Tuning an antibody against a DUF2171 protein surface

A surface rich in charged side chains poses a chemical problem: water already solvates it well, so a binder must make up for the interactions it displaces. This site on a bacterial DUF2171 domain-containing protein is such a surface, with acidic and basic residues mixed along a helix and its neighboring loops and strands.

Target sequence: MIDLSSIKEHMPVVGSDGGHVGTIDHLDGQRIKLTKTDPEAGGHHHFIHVDSIASVEGGQVRLNRTKAEARDEWAMA

Starting antibody Fv: VH: EVQLVESGGGLVQPGGSLRLSCAASGYTFTFGNIHWVRQAPGKGLEWVARVLPRTNIISYNQKFKGRFTLSVDNSKNTAYLQMNSLRAEDTAVYYCARALMEWWGQGTLVTVSS VL: DIQMTQSPSSLSASVGDRVTITCRSSQSLSDSNIYTEFHWYQQKPGKAPKLLIYTTSKLQSGVPSRFSGSGSGTDFTLTISSLQPEDFATYFCSQTNPLTTTFGQGTKVEIK

Backbone model:
């Protein structure tokens, strides 16, 4: 069970493979909004569904899918 | 190990129909898009469509005018490309690929000829 | 609706040469209104394409460091710093946005 209240602004988001995906802006309903200023963001906010979260530990959000999978999914959103 | 295996290619007459399958294994099927990309003999790559299996959100190349329909069966880890009203110019090797297209199948040949 | 045009269509080079392939988009991929990603693929005869570089400049796992990518806006380049015999292939650029993916027409690299 994931405690969404532990997700804070500025936390890094990594894929299941450890690849850096983005930086938390805030929770937006069922989605995590990522900052547009992160080097991986290309100047855009991106959104990841909370069902993609595997853990929130050590000031970091880890996804249940790889960096490649996450980037591919946000390109459609 | 990620594997994508296309099947269902073959010879079909103009105006005919064919359904291609992309069977996926070695990863969580609902993560990342499945794409169909085709390559006519001696030609470049042409993107056909993609679907995100978890949400069933689909995007199509408009060139195909609704003749092609992409679907998924999450219980079988398989994506399908239904191709109708086939024309000679649809002759190509059809590949499926996943996510950022870092994994591709080996393709299945579709030949549309009289 | 973005067209991707590669140059040259083909080239011949010797082992050890520096090779540069360009890709031009019909509209800027740096537009803040729609997020677009740019990628390079390598395809050897009889094989499926292989992802080489993603997001303009990021090297895919297992790809040799002699490959590099750069660019922004409408102009993108793939560079092979010291061409090897196994680099004989056709190279494709692509763009992906929420609506479509479009490939360039390809550049065939032949080793003398």
């Amino acid at each position: 069970m994931i405690d969404l209240s532990s997700i804070k602004e500025h936390m890094p988001v990594v894929g299941s493979d450890g690849g850096h995906v983005g930086t938390i802006d805030h929770l937006d309903g069922q989605r995590i909004k990522l900052t547009k200023t992160d080097p991986e963001a290309g100047g855009h906010h991106h959104f990841i569904h909370v069902d993609s979260i595997a853990s929130v530990e050590g000031g970091q959000v880890r996804l249940n899918r790889t960096k490649a999978e996450a980037r591919d999914e946000w390109a459609m959103a | 190990e990620v594997q994508l295996v296309e099947s269902g290619g073959g010879l079909v007459q103009p105006g005919g129909s064919l359904r291609l399958s992309c069977a996926a294994s070695g990863y969580t099927f609902t993560f990342g898009n499945i794409h169909w990309v085709r390559q006519a003999p001696g030609k470049g790559l042409e993107w056909v469509a993609r679907v995100l299996p978890r949400t069933n959100i689909i995007s199509y190349n408009q060139k195909f005018k609704g003749r092609f329909t992409l679907s998924v069966d999450n219980s079988k880890n398989t994506a399908y490309l239904q191709m109708n009203s086939l024309r000679a110019e649809d002759t190509a090797v059809y590949y499926c690929a996943r996510a950022l297209m870092e994994w591709w199948g080996q393709g299945t040949l579709v030949t549309v000829s009289s | 609706d973005i067209q991707m045009t590669q140059s040259p269509s083909s080239l011949s080079a010797s082992v050890g040469d520096r090779v540069t392939i360009t890709c031009r988009s019909s509209q800027s991929l740096s537009d803040s209104n729609i997020y677009t990603e740019f990628h390079w693929y390598q395809q050897k005869p009889g094989k499926a394409p292989k992802l080489l570089i993603y997001t303009t400049s990021k090297l895919q796992s297992g790809v040799p460091s002699r490959f590099s990518g750069s660019g922004s806006g409408t102009d993108f380049t793939l560079t092979i710093s010291s061409l090897q015999p196994e680099d004989f292939a056709t190279y494709f650029c692509s763009q992906t946005n929420p609506l479509t993916t479009t490939f360039g027409q390809g550049t065939k690299v032949e080793i003398k």

Every structure and binding effect described here is computed, and nothing has been measured. HC and LC mark the antibody's heavy and light chains, while residues without a chain label belong to the target. Numbering runs sequentially along each chain. Each mutant is made from, and compared with, the best design so far, called the reference.

What happens with LC Glu37Pro, in CDR-L1?

Prediction: The mutant underperforms in silico. The glutamate forms a salt bridge with Arg71 and a hydrogen bond to Trp74, whereas proline makes no lasting contact. The pose also shifts, loosening the hold of HC Asn33 on Asp72, which suggests that the carboxylate helps position the antibody.

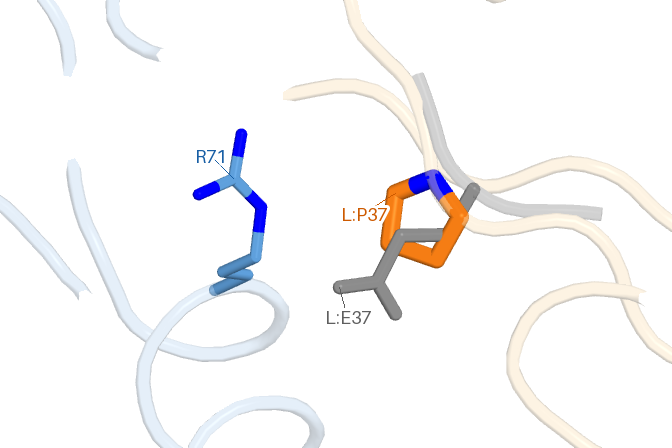
LC Glu37Pro near Arg71, with the old binder overlaid on the new pose, the old side chain in gray, the new in orange and the target in blue. The close-ups each come from a single predicted structure, whose polar contacts are dashed; some don't hold up in repeat predictions, and the text doesn't count them.

Does HC Ser59Ala, in CDR-H2, make a difference?

Prediction: Computed binding is essentially unchanged. The serine only grazes Met76, and alanine has no steady partner. The hydrogen bond from LC Glu37 to Trp74 also drops out, at no evident cost. The serine stays.

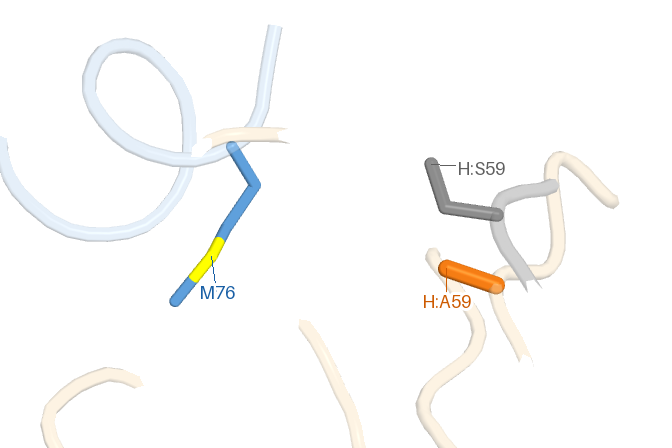
HC Ser59Ala beside Met76.

How does HC Phe31Leu + HC Leu52Met, spanning CDR-H1 and CDR-H2, fare?

Prediction: The pair is computed to be strongly unfavorable. In the reference, HC Phe31 rests against Asn64, Arg65 and Glu69, while HC Leu52 brushes Glu73. The mutant cannot be placed reliably on the target, so its contacts are unknown, and neither substitution can be singled out.

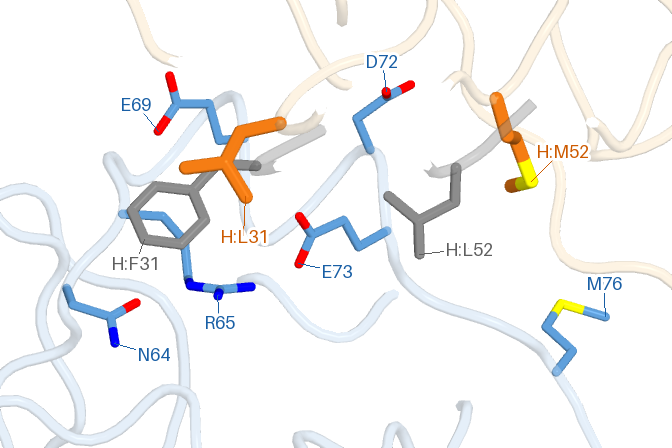
HC Phe31Leu + HC Leu52Met with Asn64, Arg65, Glu69 and Glu73.

What follows from HC Ile57Leu, in CDR-H2?

Prediction: It matches the reference in silico and is not adopted. Neither isomer holds a contact with the target, so moving the side chain's branch point seems to matter little.

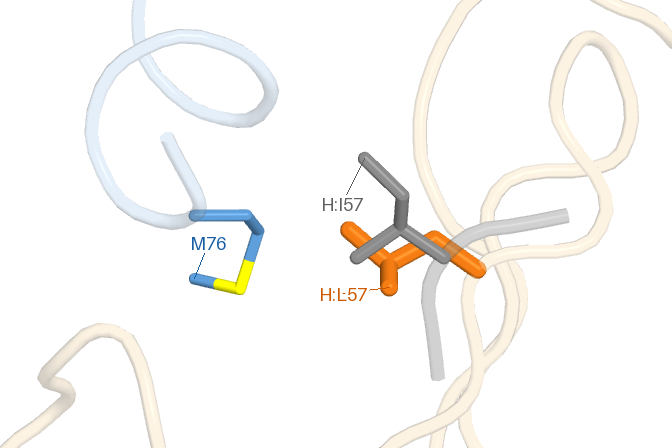
HC Ile57Leu near Met76.

What does HC Glu102Met do in CDR-H3?

Prediction: It is predicted to boost binding and becomes the reference. Both side chains lie against Ala68. Nearby, the HC Leu100 backbone gains a hydrogen bond to Asp72, while HC Ala99 stops packing there. Methionine plausibly suits the small nonpolar alanine better, and it removes a negative charge beside a helix carrying Glu69 and Asp72.

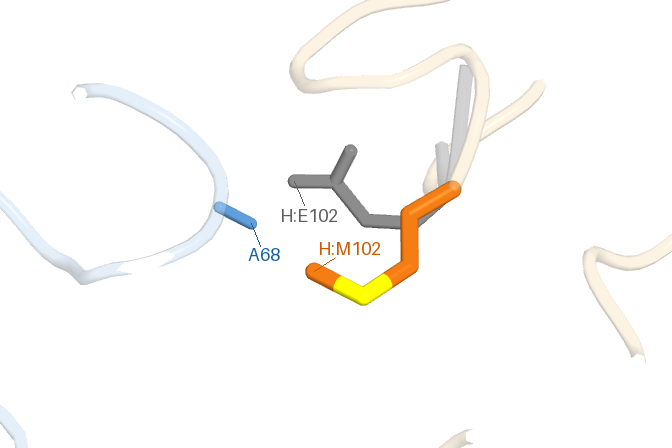
HC Glu102Met beside Ala68.

How does HC Ile57Val compare?

Prediction: The substitution is computed to be neutral and is set aside. Valine is one carbon smaller than isoleucine and likewise finds no stable contact.

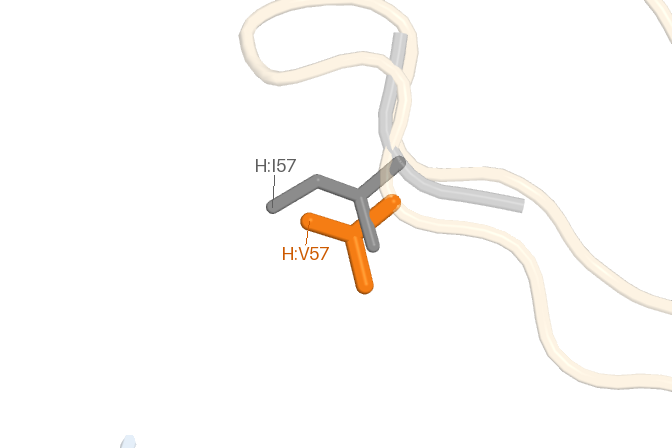
HC Ile57Val, with no target residue close enough to show.

What is the effect of LC Tyr35Arg, in CDR-L1?

Prediction: Modelled binding stays about level, and the reference stands. Tyrosine lies against His44 and His46 and hydrogen-bonds to Arg71. Arginine keeps the His44 contact but trades the others for hydrogen bonds to the backbone of Trp74 and Ala77, apparently an even exchange here.

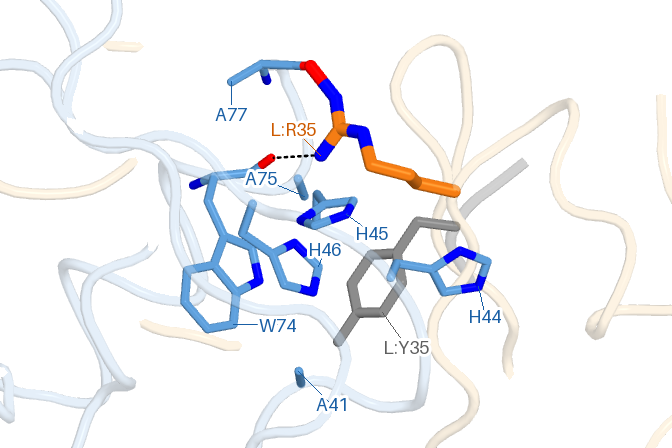
LC Tyr35Arg among His44, His46, Trp74 and Ala77.

What about HC Tyr27His + HC Asn33Ile, both in CDR-H1?

Prediction: The pair performs much like the reference in silico and is not kept. Either residue at HC position 27 only skims Glu69. HC Ile33 retains the backbone hydrogen bond to Asp72, loses the side-chain one and adds packing against Met76. Elsewhere, HC Arg98 loses its salt bridge to Glu69, while the HC Ala99 backbone bonds to Asp72. Gains and losses may cancel.

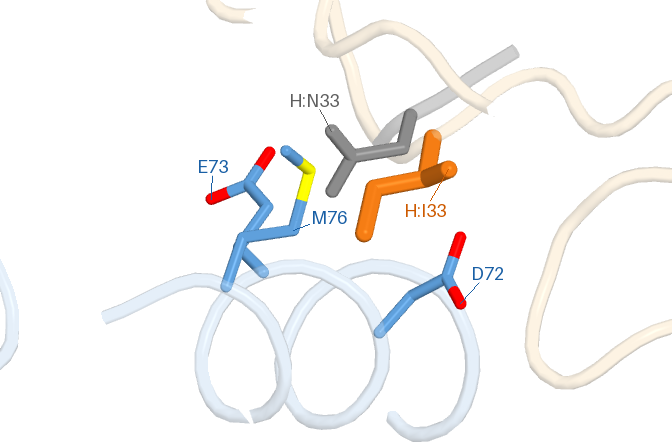
HC Asn33Ile with Asp72, Glu73 and Met76.

Where does HC Leu52Lys + HC Ile57Val, in CDR-H2, lead?

Prediction: The mutant outperforms in silico, and both substitutions enter the reference. Where leucine simply leans on Glu73, lysine also hydrogen-bonds to its backbone and reaches Met76. HC Val57 now meets Met76 too. Because the valine alone is neutral, the gain probably comes from the lysine or from the combination. Lysine's long hydrocarbon stem can pack while its tip donates to a carbonyl.

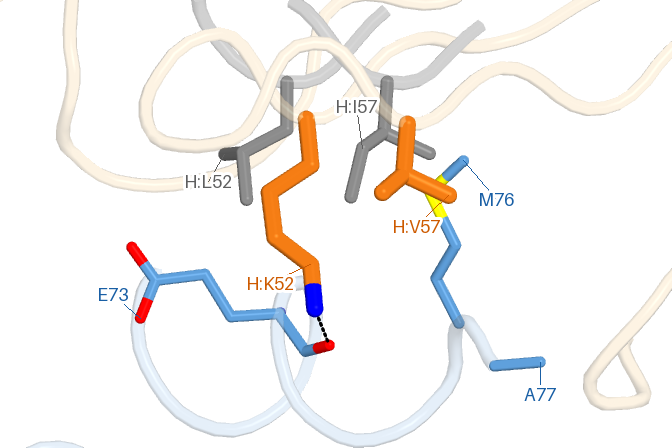
HC Leu52Lys + HC Ile57Val near Glu73, Met76 and Ala77.

How does the interface respond to LC Tyr35Leu?

Prediction: Computed binding hardly moves, so tyrosine remains. Leucine preserves the packing against His44 and His46 but cannot hydrogen-bond to Arg71. New contacts from LC Tyr54 to Glu40 and Arg71 may compensate.

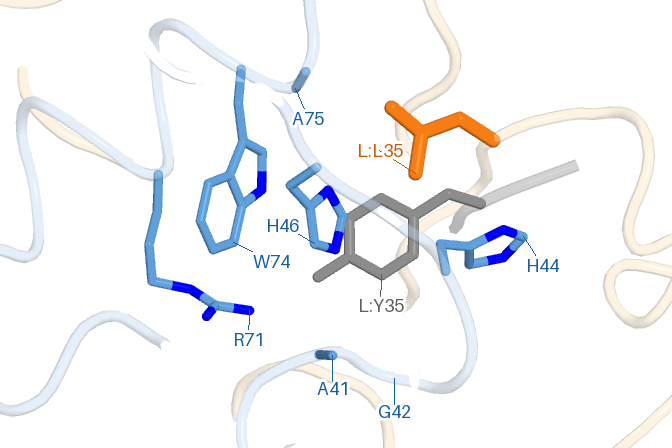
LC Tyr35Leu with His44, His46 and Arg71.

What comes of LC Lys58Asn, in CDR-L2?

Prediction: Predicted binding is much weaker. Lysine lies against Glu40, with which it forms a salt bridge in the starting design. The shorter, neutral asparagine hydrogen-bonds to Lys67 instead, and CDR-L1 loses hydrogen bonds to His44 and Trp74. A long, positive side chain beside Glu40 appears important.

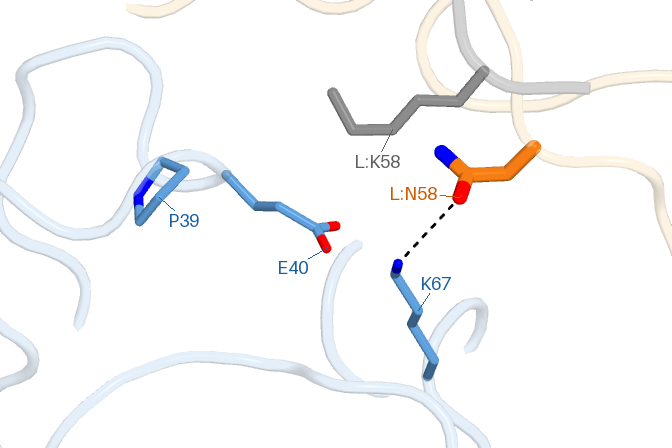
LC Lys58Asn near Pro39, Glu40 and Lys67.

Does LC Ile34Gly, in CDR-L1, alter the picture?

Prediction: It is predicted to diminish binding. Both residues make only glancing contact with His44, but their neighbors rearrange: LC Asp31 loses its backbone hydrogen bond to His44, and LC Tyr35 its bond to Arg71, despite gaining other packing. Glycine may leave the loop too flexible.

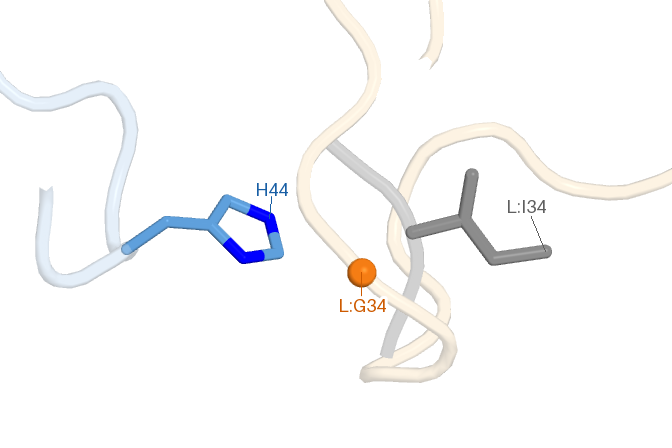
LC Ile34Gly beside His44.

What does LC Tyr35Arg do in the present reference?

Prediction: Predicted binding is stronger, and the arginine is carried forward. It stays against His44 and hydrogen-bonds to the Trp74 backbone, giving up tyrosine's contacts with His46 and Arg71. The same substitution is neutral without HC Lys52 and HC Val57, so context seems to matter, although the contacts do not explain why.

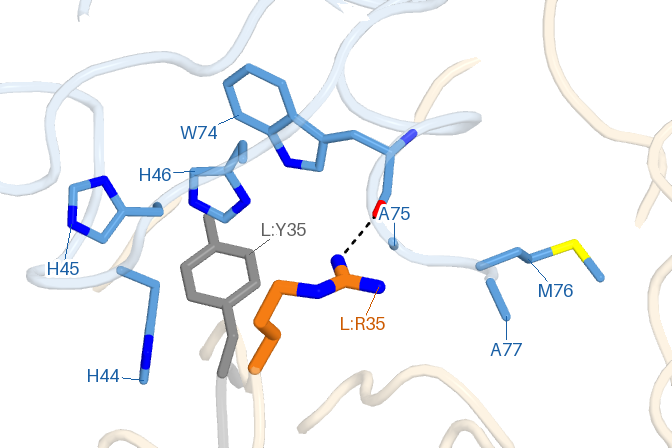
LC Tyr35Arg with His44, His46 and Trp74.

How does HC Phe31Ser + LC Arg35Pro behave?

Prediction: It underperforms by a wide margin in silico. HC Ser31 offers a backbone hydrogen bond to Arg65 in place of the ring's broad packing. LC Pro35 touches His46 but lacks arginine's contacts with His44 and Trp74, and the pose shifts. This mutant cannot apportion the loss between the substitutions.

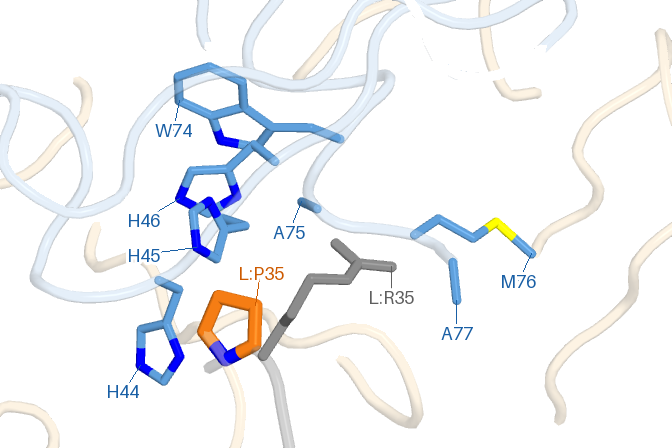
LC Arg35Pro among His44, His46 and Trp74.

And HC Phe31Ser by itself?

Prediction: It is computed to be highly unfavorable even without the proline. Packing against Asn64, Arg65 and Glu69 again gives way to a backbone hydrogen bond to Arg65, and neighboring HC Gly32 loses its bond to Glu73. The ring probably covers the hydrocarbon portions of these polar residues, which serine is too small to do.

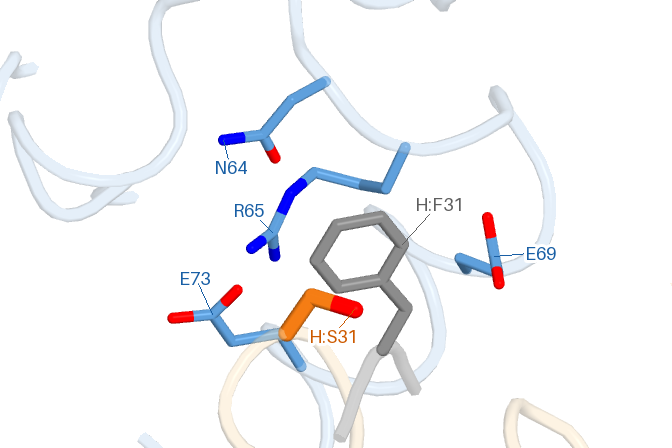
HC Phe31Ser with Asn64, Arg65, Glu69 and Glu73.

What results from HC Lys52Arg + LC Leu29Trp, in CDR-H2 and CDR-L1?

Prediction: The pair is predicted to diminish binding sharply. Arginine gains a salt bridge with Glu73, but loses lysine's bond to that residue's backbone and its Met76 packing, and approaches the like-charged Arg65. LC Trp29 loses leucine's faint touch on His44. Charge repulsion or a bulky ring disturbing CDR-L1 could be responsible, and neither is tested alone.

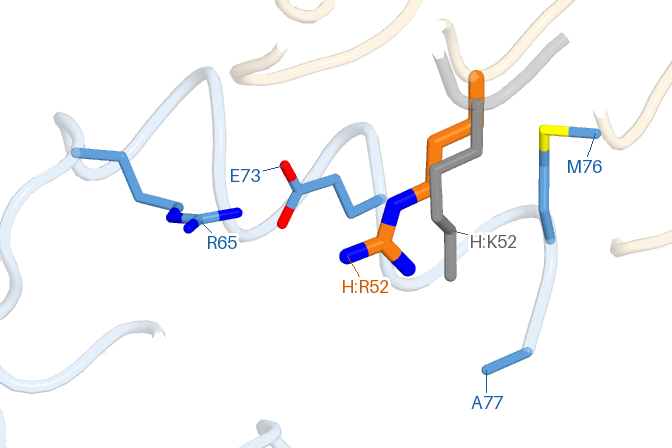
HC Lys52Arg near Arg65, Glu73 and Met76.

How does HC Leu100Tyr + LC Arg35Tyr, in CDR-H3 and CDR-L1, perform?

Prediction: Modelled binding is far weaker. HC Tyr100 keeps leucine's contacts with Arg71 and Asp72 and adds a hydrogen bond to Arg71, but both it and HC Ala99 lose touch with Ala68. LC Tyr35 resumes its earlier contacts, and LC Thr55 loses its bond to Arg71. Restoring that tyrosine undoes an earlier gain, but the size of the drop suggests that HC Tyr100 also fits poorly.

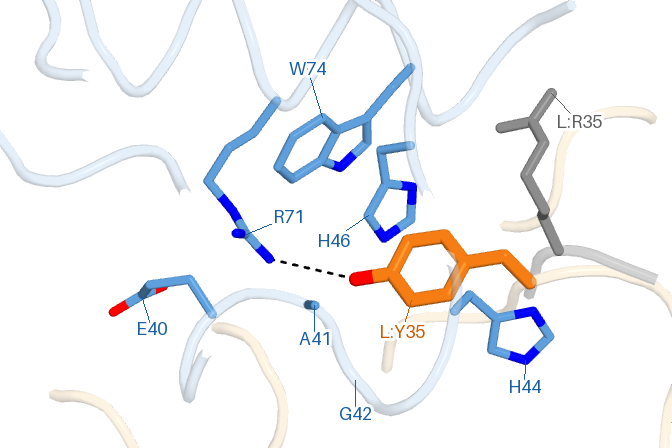
LC Arg35Tyr with His44, His46, Arg71 and Trp74.

The best design overall carries HC Leu52Lys + HC Ile57Val + HC Glu102Met + LC Tyr35Arg. It far outperforms the starting antibody in silico, and its interface is modelled with confidence.

Its sequence: VH: EVQLVESGGGLVQPGGSLRLSCAASGYTFTFGNIHWVRQAPGKGLEWVARVKPRTNVISYNQKFKGRFTLSVDNSKNTAYLQMNSLRAEDTAVYYCARALMMWWGQGTLVTVSS VL: DIQMTQSPSSLSASVGDRVTITCRSSQSLSDSNIRTEFHWYQQKPGKAPKLLIYTTSKLQSGVPSRFSGSGSGTDFTLTISSLQPEDFATYFCSQTNPLTTTFGQGTKVEIK

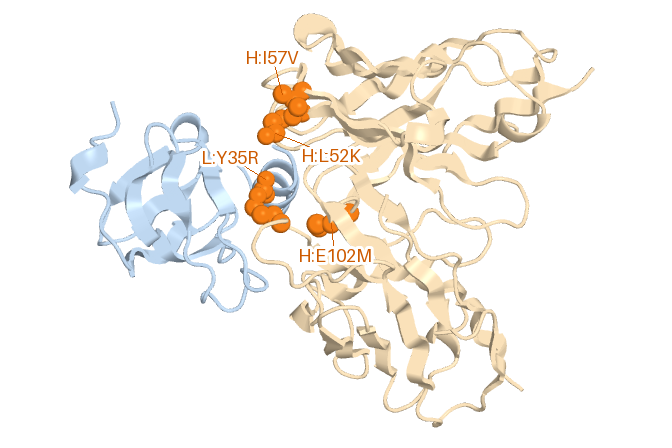
The whole final complex, with the target in pale blue, the binder in pale orange and side chains that differ from the start as orange spheres.

Against this target, the predictions favor a binder that combines nonpolar packing with well-placed charges. The packing comes from an aromatic ring at HC 31, over Asn64, Arg65 and Glu69, and from aliphatic, uncharged residues at HC 100 and HC 102, over Ala68. Among charges, they favor an acid at LC 37 for Arg71 and lysine at LC 58 beside Glu40. HC Asn33, HC His35 and the backbones of CDR-H1 and CDR-H3 surround Asp72 with hydrogen bonds, although the asparagine side chain appears replaceable.

Toward the target's C-terminus, the predictions favor long donors that reach its backbone: lysine at HC 52, accompanied by valine at HC 57 against Met76, and in that setting arginine at LC 35. Conservative changes at HC 57 and HC 59 are tolerated. The predictions argue against a small polar residue at HC 31, asparagine at LC 58, glycine at LC 34 and proline at LC 37. Bulkier residues at HC 52 and HC 100 also deserve caution, though that evidence comes only from paired substitutions.